# Mutating an antibody Fv against Ferredoxin-2

Target, Ferredoxin-2 from unclassified Bacillota: MILAGDPEAPVLVRREWCKGCGICIAMCPKKVLEAEPDGKALVARPEDCIKCEMCEIMCPDFAVRVVAKKAAAPAQGREAVHDGK

Starting Fv: VH: DVQLQESGPSLVKPSQTLSLTCSVTGDSVSRNFWSWIRKFPGNRLEYMGYVLHRGRTYYNPSLKSRISITRDTSKNQYYLDLNSVTTEDTATYYCANGLLGYWGQGTLVTVSA VL: DIVLTQSPATLSVTPGNSVSLSCRASQSVDIMLHWYQQKSHESPRLLIKFADQLESGIPSRFSGSGSGTDFTLSINSVETEDFGMYFCQQMYKSPWTFGGGTKLEIK

Predicted starting complex, target first:
């Protein structure tokens, strides 16, 4: 378990890329991520992360990264083609 | 107070393209992710796919290249196109957002000659 | 694809009694399992997300439990408005799949 703000934390957010869409917060079953006042994601409870990778997979801006990966692949693993095909 | 409403034809002939519109009020299609789900006769539900802001999509592999989900942020709508339909595509089609907390009322589409 | 098997297919209950509905996954879905209710002529309604988190506006008589492959939706003191279909759904592995449903009906 890695504490918040530590470069070894299991989830990292690149604030300059984050657009505050809220997807990663909504998809996290353990409320690891919270919205800051500007809407951007904050890693609030890194110790509760189950490393499911859903926040990384679904982030449309590639701002969220799970760095302590689980052994098994996450449920949603493929990014679709941009034009919808 | 988010509301979604499906619209489109109720009857489509085999080999044609099924095209549906989801109109959204109370939220913006440029936020969150936006889904299409269908319910076949016999109560079987299938998750068809979603579209994110910036237009990124995910499609159920069972639908392969037949499916297209797009959006129009100026109209606050998103769309389903399903090509080359057969009678097996007869279902009630729903639009929904996020963790599927808000659903449209559903629209029955019958594929019949 | 991950198959979700719901049992029983139909559950008859007298209002006021409590029931439990089962959802079993063909492989682990961790806690990425959600429950929906669908009454006749209505759209599905999200009840429980992430196995055990009650959705805002859902009565507290509904609860969820489980992780991995075995999940339960419990309804304490069933009310007449609770009759209808119940579906589980996994969002762990693509494609996201639903269970076949359990019909809750009046005894």
């Amino acid at each position: 378990m890695i504490l918040a703000g530590d470069p070894e934390a299991p989830v990292l957010v690149r604030r300059e890329w984050c657009k505050g869409c809220g997807i990663c917060i909504a998809m996290c079953p353990k409320k690891v991520l919270e919205a800051e006042p500007d809407g951007k994601a904050l890693v609030a409870r890194p110790e509760d992360c189950i490393k499911c990778e859903m926040c990384e997979i679904m982030c449309p801006d590639f701002a969220v990264r799970v760095v302590a990966k689980k052994a098994a692949a996450p449920a949603q693993g493929r990014e679709a083609v941009h034009d919808g095909k | 107070d988010v509301q979604l409403q499906e619209s489109g034809p109720s009857l489509v002939k085999p080999s044609q393209t099924l095209s549906l519109t989801c109109s959204v009020t109370g939220d913006s299609v440029s936020r969150n992710f936006w889904s299409w789900i269908r319910k076949f006769p016999g109560n079987r539900l299938e998750y068809m796919g979603y579209v994110l802001h910036r237009g990124r999509t995910y499609y159920n592999p069972s639908l392969k290249s037949r499916i297209s989900i797009t959006r129009d942020t100026s109209k606050n709508q998103y769309y389903l196109d399903l090509n080359s339909v057969t009678t097996e595509d007869t279902a009630t089609y729903y639009c929904a957002n996020g963790l599927l907390g808000y659903w449209g009322q559903g629209t029955l589409v019958t594929v019949s000659a | 694809d991950i198959v979700l098997t719901q049992s029983p297919a139909t559950l008859s209950v007298t209002p006021g009694n409590s029931v439990s509905l089962s959802c079993r996954a063909s492989q682990s879905v961790d806690i990425m399992l959600h429950w929906y209710q669908q009454k006749s002529h209505e759209s599905p309604r999200l009840l429980i997300k992430f196995a055990d988190q009650l959705e805002s506006g859902i009565p507290s008589r509904f609860s969820g439990s489980g992780s991995g492959t075995d999940f339960t939706l419990s309804i304490n003191s069933v009310e007449t408005e609770d009759f209808g279909m119940y579906f589980c759904q996994q969002m762990y592995k693509s494609p996201w799949t639903f269970g076949g449903g359990t019909k809750l009906e009046i005894k």

The site combined helical residues (Ile23, Ala26, Met27, Met54, Met58) with loops around Cys21, Pro29, Cys52 and Pro60. Binder residues are marked HC (heavy chain) or LC (light chain) and numbered sequentially along each chain; unmarked residues belong to the target. All structures and binding effects were computed, not measured. Each design was made from, and compared with, the best so far, called the reference.

## 1. CDR-H1 and CDR-H3

HC Asn32→Phe/Leu99→Ile was predicted to stabilize the complex and became the reference. HC Asn32 had only grazed Cys21 and Ile23, whereas the phenylalanine packed on Gly22 and formed a backbone-to-backbone hydrogen bond with Cys21. HC Ile99 largely gave up leucine's packing on Met27. The pose also shifted, so neither mutation could be credited alone.

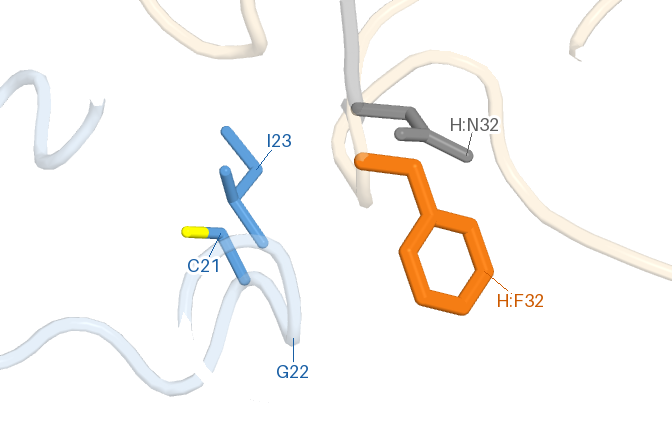
HC Asn32→Phe beside Cys21, Gly22 and Ile23, with the old side chain gray, the new one orange and target residues blue. These views use one predicted model apiece and draw its polar contacts as dashes; the text goes by what most predictions agree on, which may be fewer bonds.

## 2. CDR-H2 and CDR-L2

Affinity with HC Tyr58→Gly/LC Phe50→Tyr was estimated to be far below that of the reference. LC Tyr50 kept Met27 and Pro29 but lost Cys28, and the pose shifted. HC position 58 made no steady contact either way, although glycine may have loosened the surrounding structure.

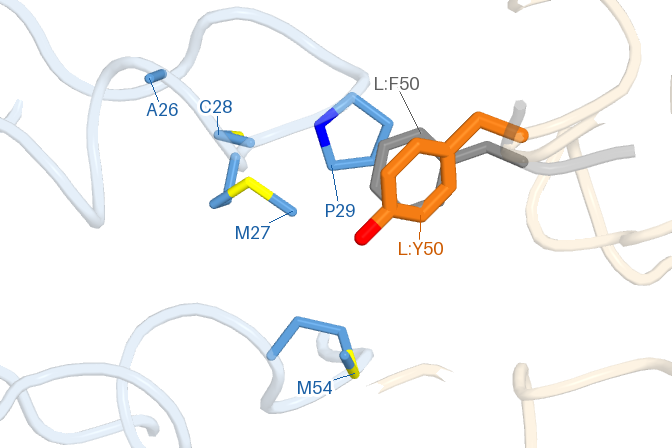
LC Phe50→Tyr near Met27, Cys28 and Pro29.

## 3. CDR-H3, CDR-L2 and CDR-L3

HC Leu100→Arg/LC Phe50→Trp/Tyr92→Arg/Ser94→Ala was expected to strengthen binding and was carried forward. LC Arg92 donated a hydrogen bond to the Cys52 backbone, where tyrosine had made no steady contact, and LC Met32 gained packing on Cys52. These additions plausibly outweighed the reduced contact of HC position 100 with Ala26. LC Trp50 covered the same residues as phenylalanine, and LC position 94 remained uninvolved.

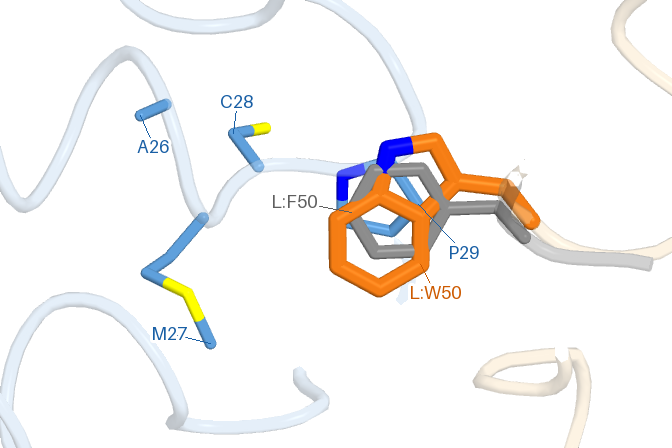
LC Phe50→Trp near Met27, Cys28 and Pro29.

## 4. CDR-H1 and CDR-L2

For HC Phe32→Leu/LC Gln53→Tyr, the computed verdict was neutral, and the reference stood. HC Leu32 preserved the Cys21 hydrogen bond and Gly22 packing, suggesting that neither required a ring. LC Tyr53 traded a hydrogen bond to the Pro29 backbone for packing on Lys31, while HC Arg31 lost Gly20 and Cys21.

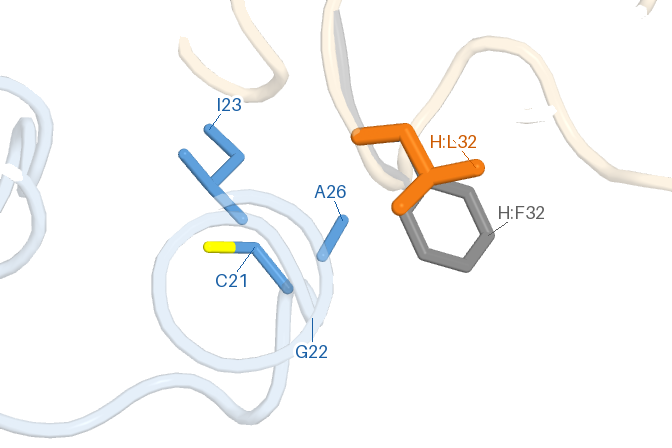
HC Phe32→Leu near Cys21 and Gly22, with the old binder overlaid on the new pose.

## 5. CDR-H1, CDR-H2, CDR-L1 and CDR-L3

HC Phe33→His/Arg56→Asn/LC Asp30→Glu/Trp96→Met registered a large predicted loss. HC Phe33 had spanned Ile23, Met27 and Met58, but the smaller, more polar histidine reached only Met58. LC Met96 lost tryptophan's packing on both methionines. The other two positions were marginal before and after, so uncovering the hydrophobic patch was the likeliest cost.

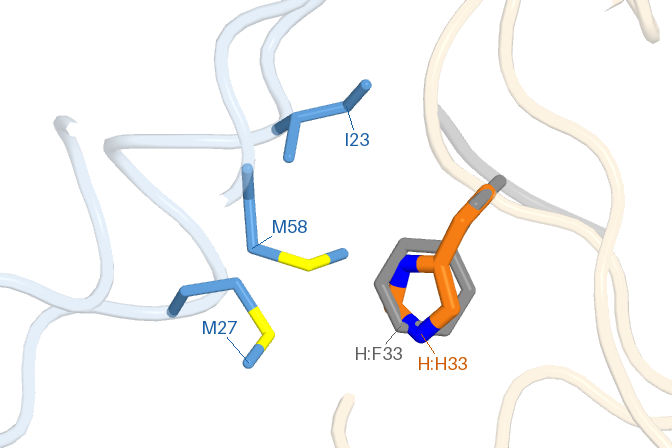
HC Phe33→His near Ile23, Met27 and Met58.

## 6. CDR-H1 and CDR-H2

HC Arg31→Tyr/Leu52→Tyr was predicted to destabilize the complex. HC Tyr31 still packed on Cys21 but lost the hydrogen bond to the Gly20 backbone. HC Tyr52 added Met58 to leucine's contacts with Ile23 and Pro60. The extra packing apparently did not compensate, though the two effects were not separated.

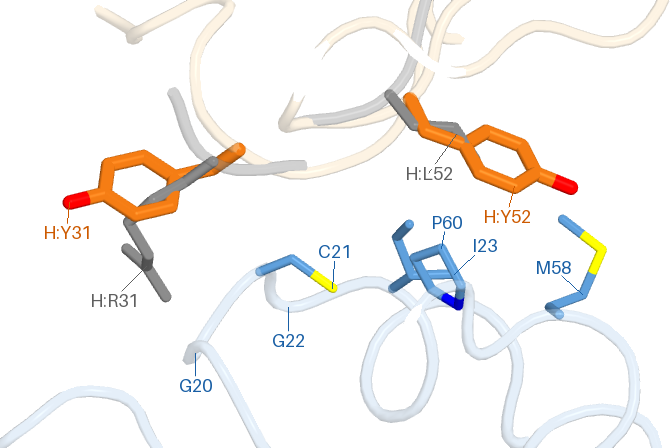
HC Arg31→Tyr/Leu52→Tyr near Gly20, Cys21, Ile23, Met58 and Pro60.

## 7. CDR-H1, CDR-L1 and CDR-L3

The estimated affinity of HC Phe32→Met/Phe33→His/LC Asp30→Asn/Arg92→Pro fell far short of the reference. HC His33 again lost Ile23 and Met27, and LC Pro92, lacking any donor, could not hydrogen-bond to Cys52. HC Met32 and LC Asn30 matched their predecessors' contacts. Gains at HC Leu52 and HC Arg56 did not rescue the design.

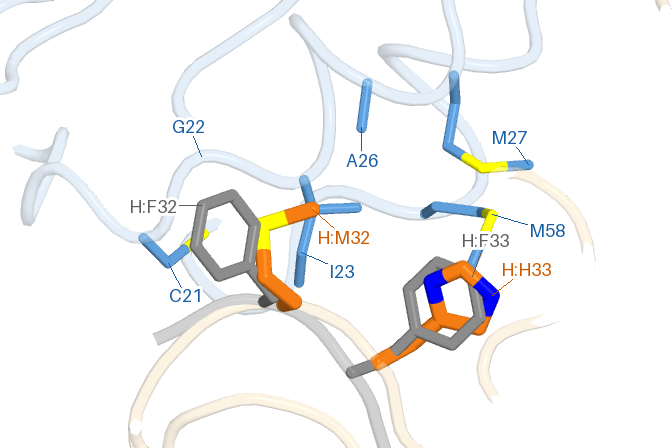
HC Phe32→Met/Phe33→His near Cys21, Gly22, Ile23, Met27 and Met58.

## 8. CDR-H1, CDR-H2 and CDR-L2

HC Phe32→Ile/Arg54→Ser/Arg56→Asn/LC Trp50→Tyr was expected to weaken binding. HC Ser54 packed on Pro60 but gave up the salt bridge to Asp61, a plausible cost. HC Ile32 kept its contacts and HC position 56 stayed peripheral. LC Tyr50 gained hydrogen bonds to the Ala26 and Met27 backbones, yet HC Arg31 lost Gly20 and Cys21, and HC Phe33 lost Ile23.

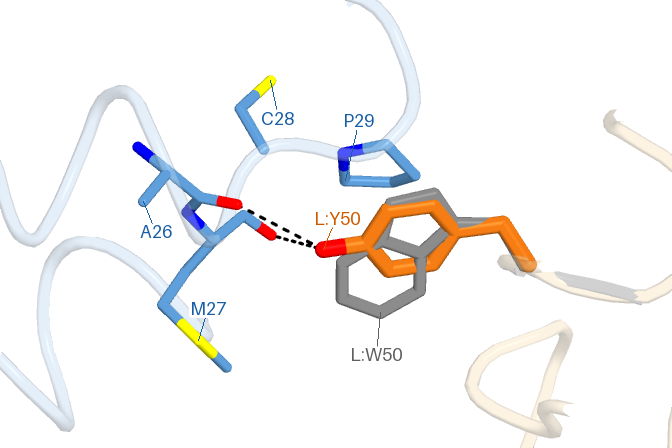
LC Trp50→Tyr near Ala26, Met27, Cys28 and Pro29, with the old binder overlaid on the new pose.

## 9. CDR-H1, CDR-L1 and CDR-L2

For HC Arg31→Lys/LC Asp30→Trp/Met32→Phe/Trp50→Phe, the computed verdict was favorable, making it the reference. LC Asp30 had merely brushed Ile50, whereas the broad indole lay against Ile50, Lys51 and Cys52, the most evident explanation. The other mutations conserved their contacts: HC Lys31 with Gly20 and Cys21, LC Phe32 with Pro29, Cys52 and Met54, and LC Phe50 with Met27, Cys28 and Pro29.

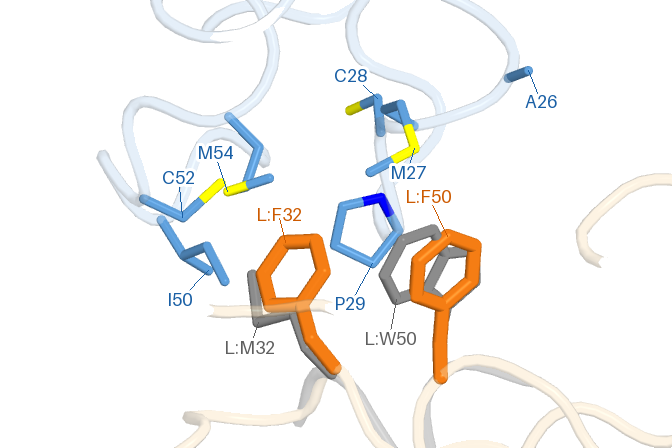
LC Met32→Phe/Trp50→Phe near Met27, Cys28, Pro29, Cys52 and Met54.

## 10. CDR-H1 and CDR-L1

HC Lys31→Arg/Phe32→Asn/LC Trp30→Asp/Phe32→Met amounted to a predicted loss. All four mutations restored starting residues. LC Asp30 formed a salt bridge with Lys70 but abandoned Ile50, Lys51 and Cys52, and LC Met32 retained only Met54. Both HC positions kept their hydrogen bonds while losing their packing. One ion pair seemed a poor exchange for so much buried surface.

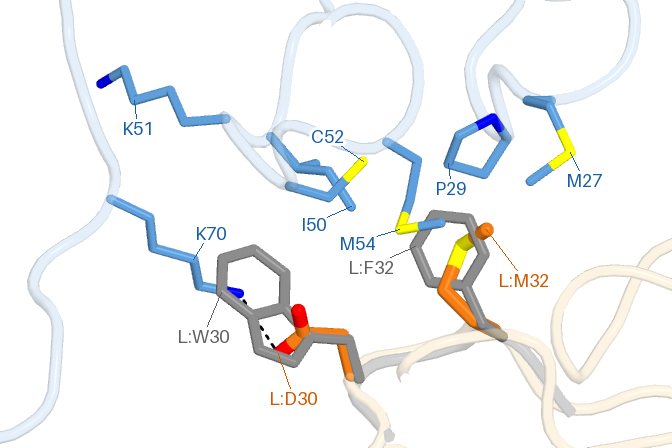
LC Trp30→Asp/Phe32→Met near Pro29, Ile50, Lys51, Cys52, Met54 and Lys70.

## 11. CDR-H1 and CDR-L1

HC Phe32→Leu/LC Ile31→Val was predicted to stabilize the complex and replaced the reference. HC Leu32 again preserved the Cys21 and Gly22 contacts. The shorter LC Val31 kept Pro29 but lost Ile50, and HC Ile99 gained packing on Ala26. These small changes did not clearly explain the improvement.

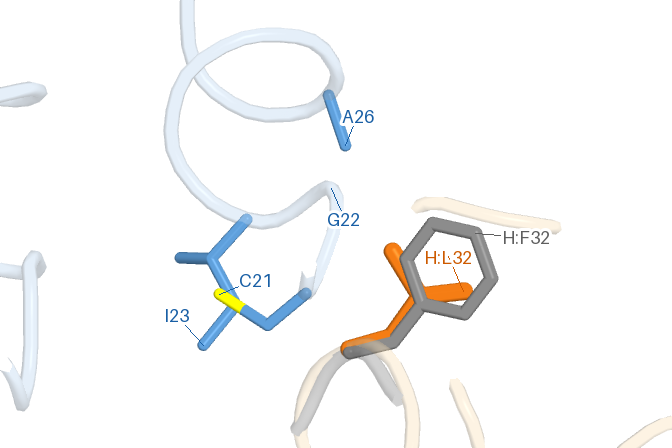
HC Phe32→Leu near Cys21, Gly22, Ile23 and Ala26.

## 12. CDR-H1, CDR-H2, CDR-L1 and CDR-L2

Affinity with HC Leu32→Thr/His53→Val/LC Phe32→Met/Gln53→Met was estimated to be much lower than that of the reference. The complex could not be modelled with confidence, so the new contacts were unknown. All four replaced residues had engaged the target, including HC His53 on Lys19, Cys21 and Pro60, and LC Gln53 through its hydrogen bond to Pro29.

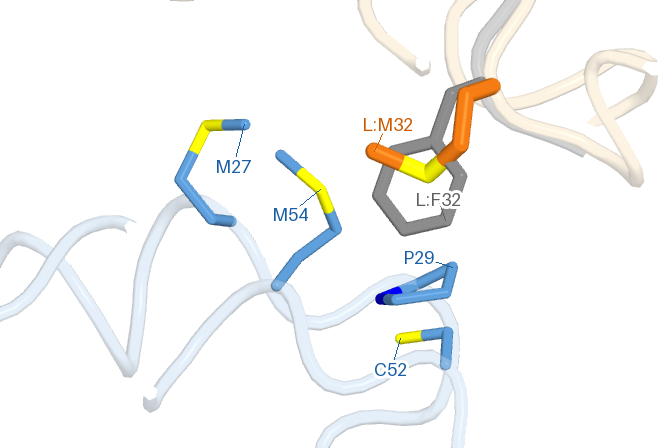
LC Phe32→Met near Pro29, Cys52 and Met54, with the variant overlaid on the earlier design's pose.

## 13. CDR-H1 and CDR-H2

HC Lys31→Arg/Leu32→Tyr/Phe33→Leu/Tyr50→Met was expected to weaken binding sharply. HC positions 31 and 32 kept their contacts. HC Leu33, however, lost Met27 and only skimmed Ile23 and Met58, while HC Met50 lost tyrosine's packing on Met58. Hydrophobicity alone appeared insufficient here without the reach and flat faces of the rings.

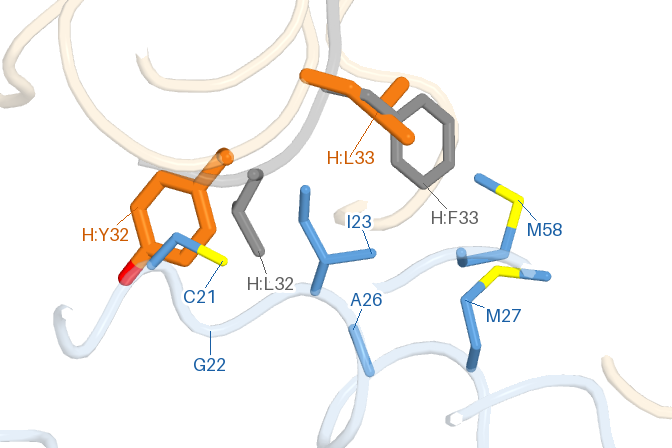
HC Leu32→Tyr/Phe33→Leu near Cys21, Gly22, Ile23, Met27 and Met58.

## 14. CDR-H2, CDR-L1 and CDR-L2

For HC Arg54→Phe/Arg56→Trp/LC Phe32→Tyr/Gln53→Tyr, the computed verdict was unfavorable. HC Phe54 exchanged the Asp61 salt bridge for packing on Lys19, HC Trp56 lost Pro60, and LC Tyr53 lost the Pro29 hydrogen bond. These losses probably outweighed the packing and hydrogen bond that LC Tyr32 added at Met27.

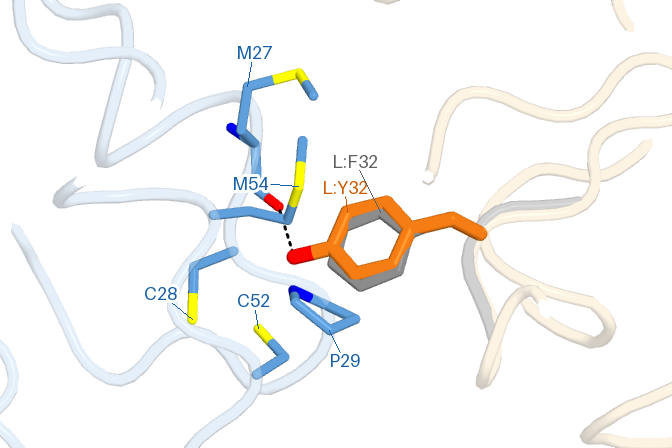
LC Phe32→Tyr near Met27, Pro29, Cys52 and Met54, with the old binder overlaid on the new pose.

## 15. CDR-H1, CDR-H2 and CDR-H3

HC Ser30→Thr/His53→Gly/Arg54→Glu/Ile99→Phe registered a predicted loss. HC Gly53 had no side chain to cover Lys19, Cys21 and Pro60. HC Glu54 packed on Pro60, but its negative charge could not pair with Asp61. HC position 99 moved from Ala26 to Met27, and HC position 30 made no steady contact either way.

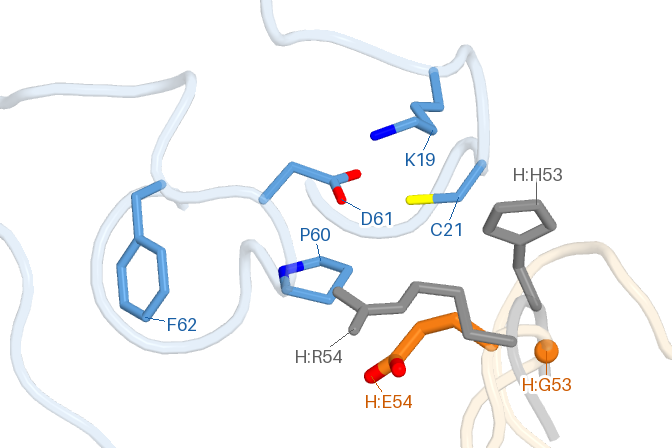
HC His53→Gly/Arg54→Glu near Lys19, Cys21, Pro60 and Asp61.

## The resulting design

Design 11 was the best overall, with a confidently modelled interface and far better predicted binding than the start. It carried HC Arg31→Lys/Asn32→Leu/Leu99→Ile/Leu100→Arg and LC Asp30→Trp/Ile31→Val/Met32→Phe/Tyr92→Arg/Ser94→Ala.

Final Fv: VH: DVQLQESGPSLVKPSQTLSLTCSVTGDSVSKLFWSWIRKFPGNRLEYMGYVLHRGRTYYNPSLKSRISITRDTSKNQYYLDLNSVTTEDTATYYCANGIRGYWGQGTLVTVSA VL: DIVLTQSPATLSVTPGNSVSLSCRASQSVWVFLHWYQQKSHESPRLLIKFADQLESGIPSRFSGSGSGTDFTLSINSVETEDFGMYFCQQMRKAPWTFGGGTKLEIK

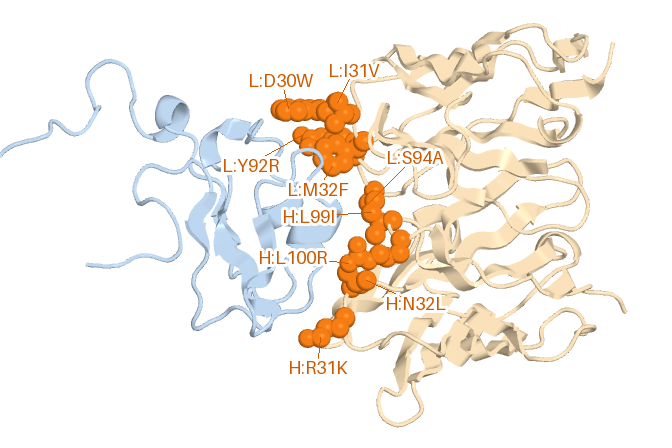
The final complex, with the target pale blue, the binder pale orange and side chains differing from the start as orange spheres.

Because mutations were always combined, preferences at single positions remained inferences. The predictions favored aromatic cover of Ile23, Met27 and Met58 by HC Phe33, HC Tyr50 and LC Trp96. They also favored LC Trp30 on Ile50, Lys51 and Cys52, LC Phe32 on Pro29, Cys52 and Met54, phenylalanine or tryptophan at LC position 50, and leucine or phenylalanine at HC position 32 over Gly22.

Around this packing, they favored HC His53 on Lys19, Cys21 and Pro60, a positive charge at HC position 54 for Asp61, and side-chain donors for the target backbone: lysine or arginine at HC position 31, LC Gln53 and LC Arg92. The changes to avoid were smaller or more polar replacements for the central aromatics and removal of HC Arg54, since every design containing either was predicted to bind less well.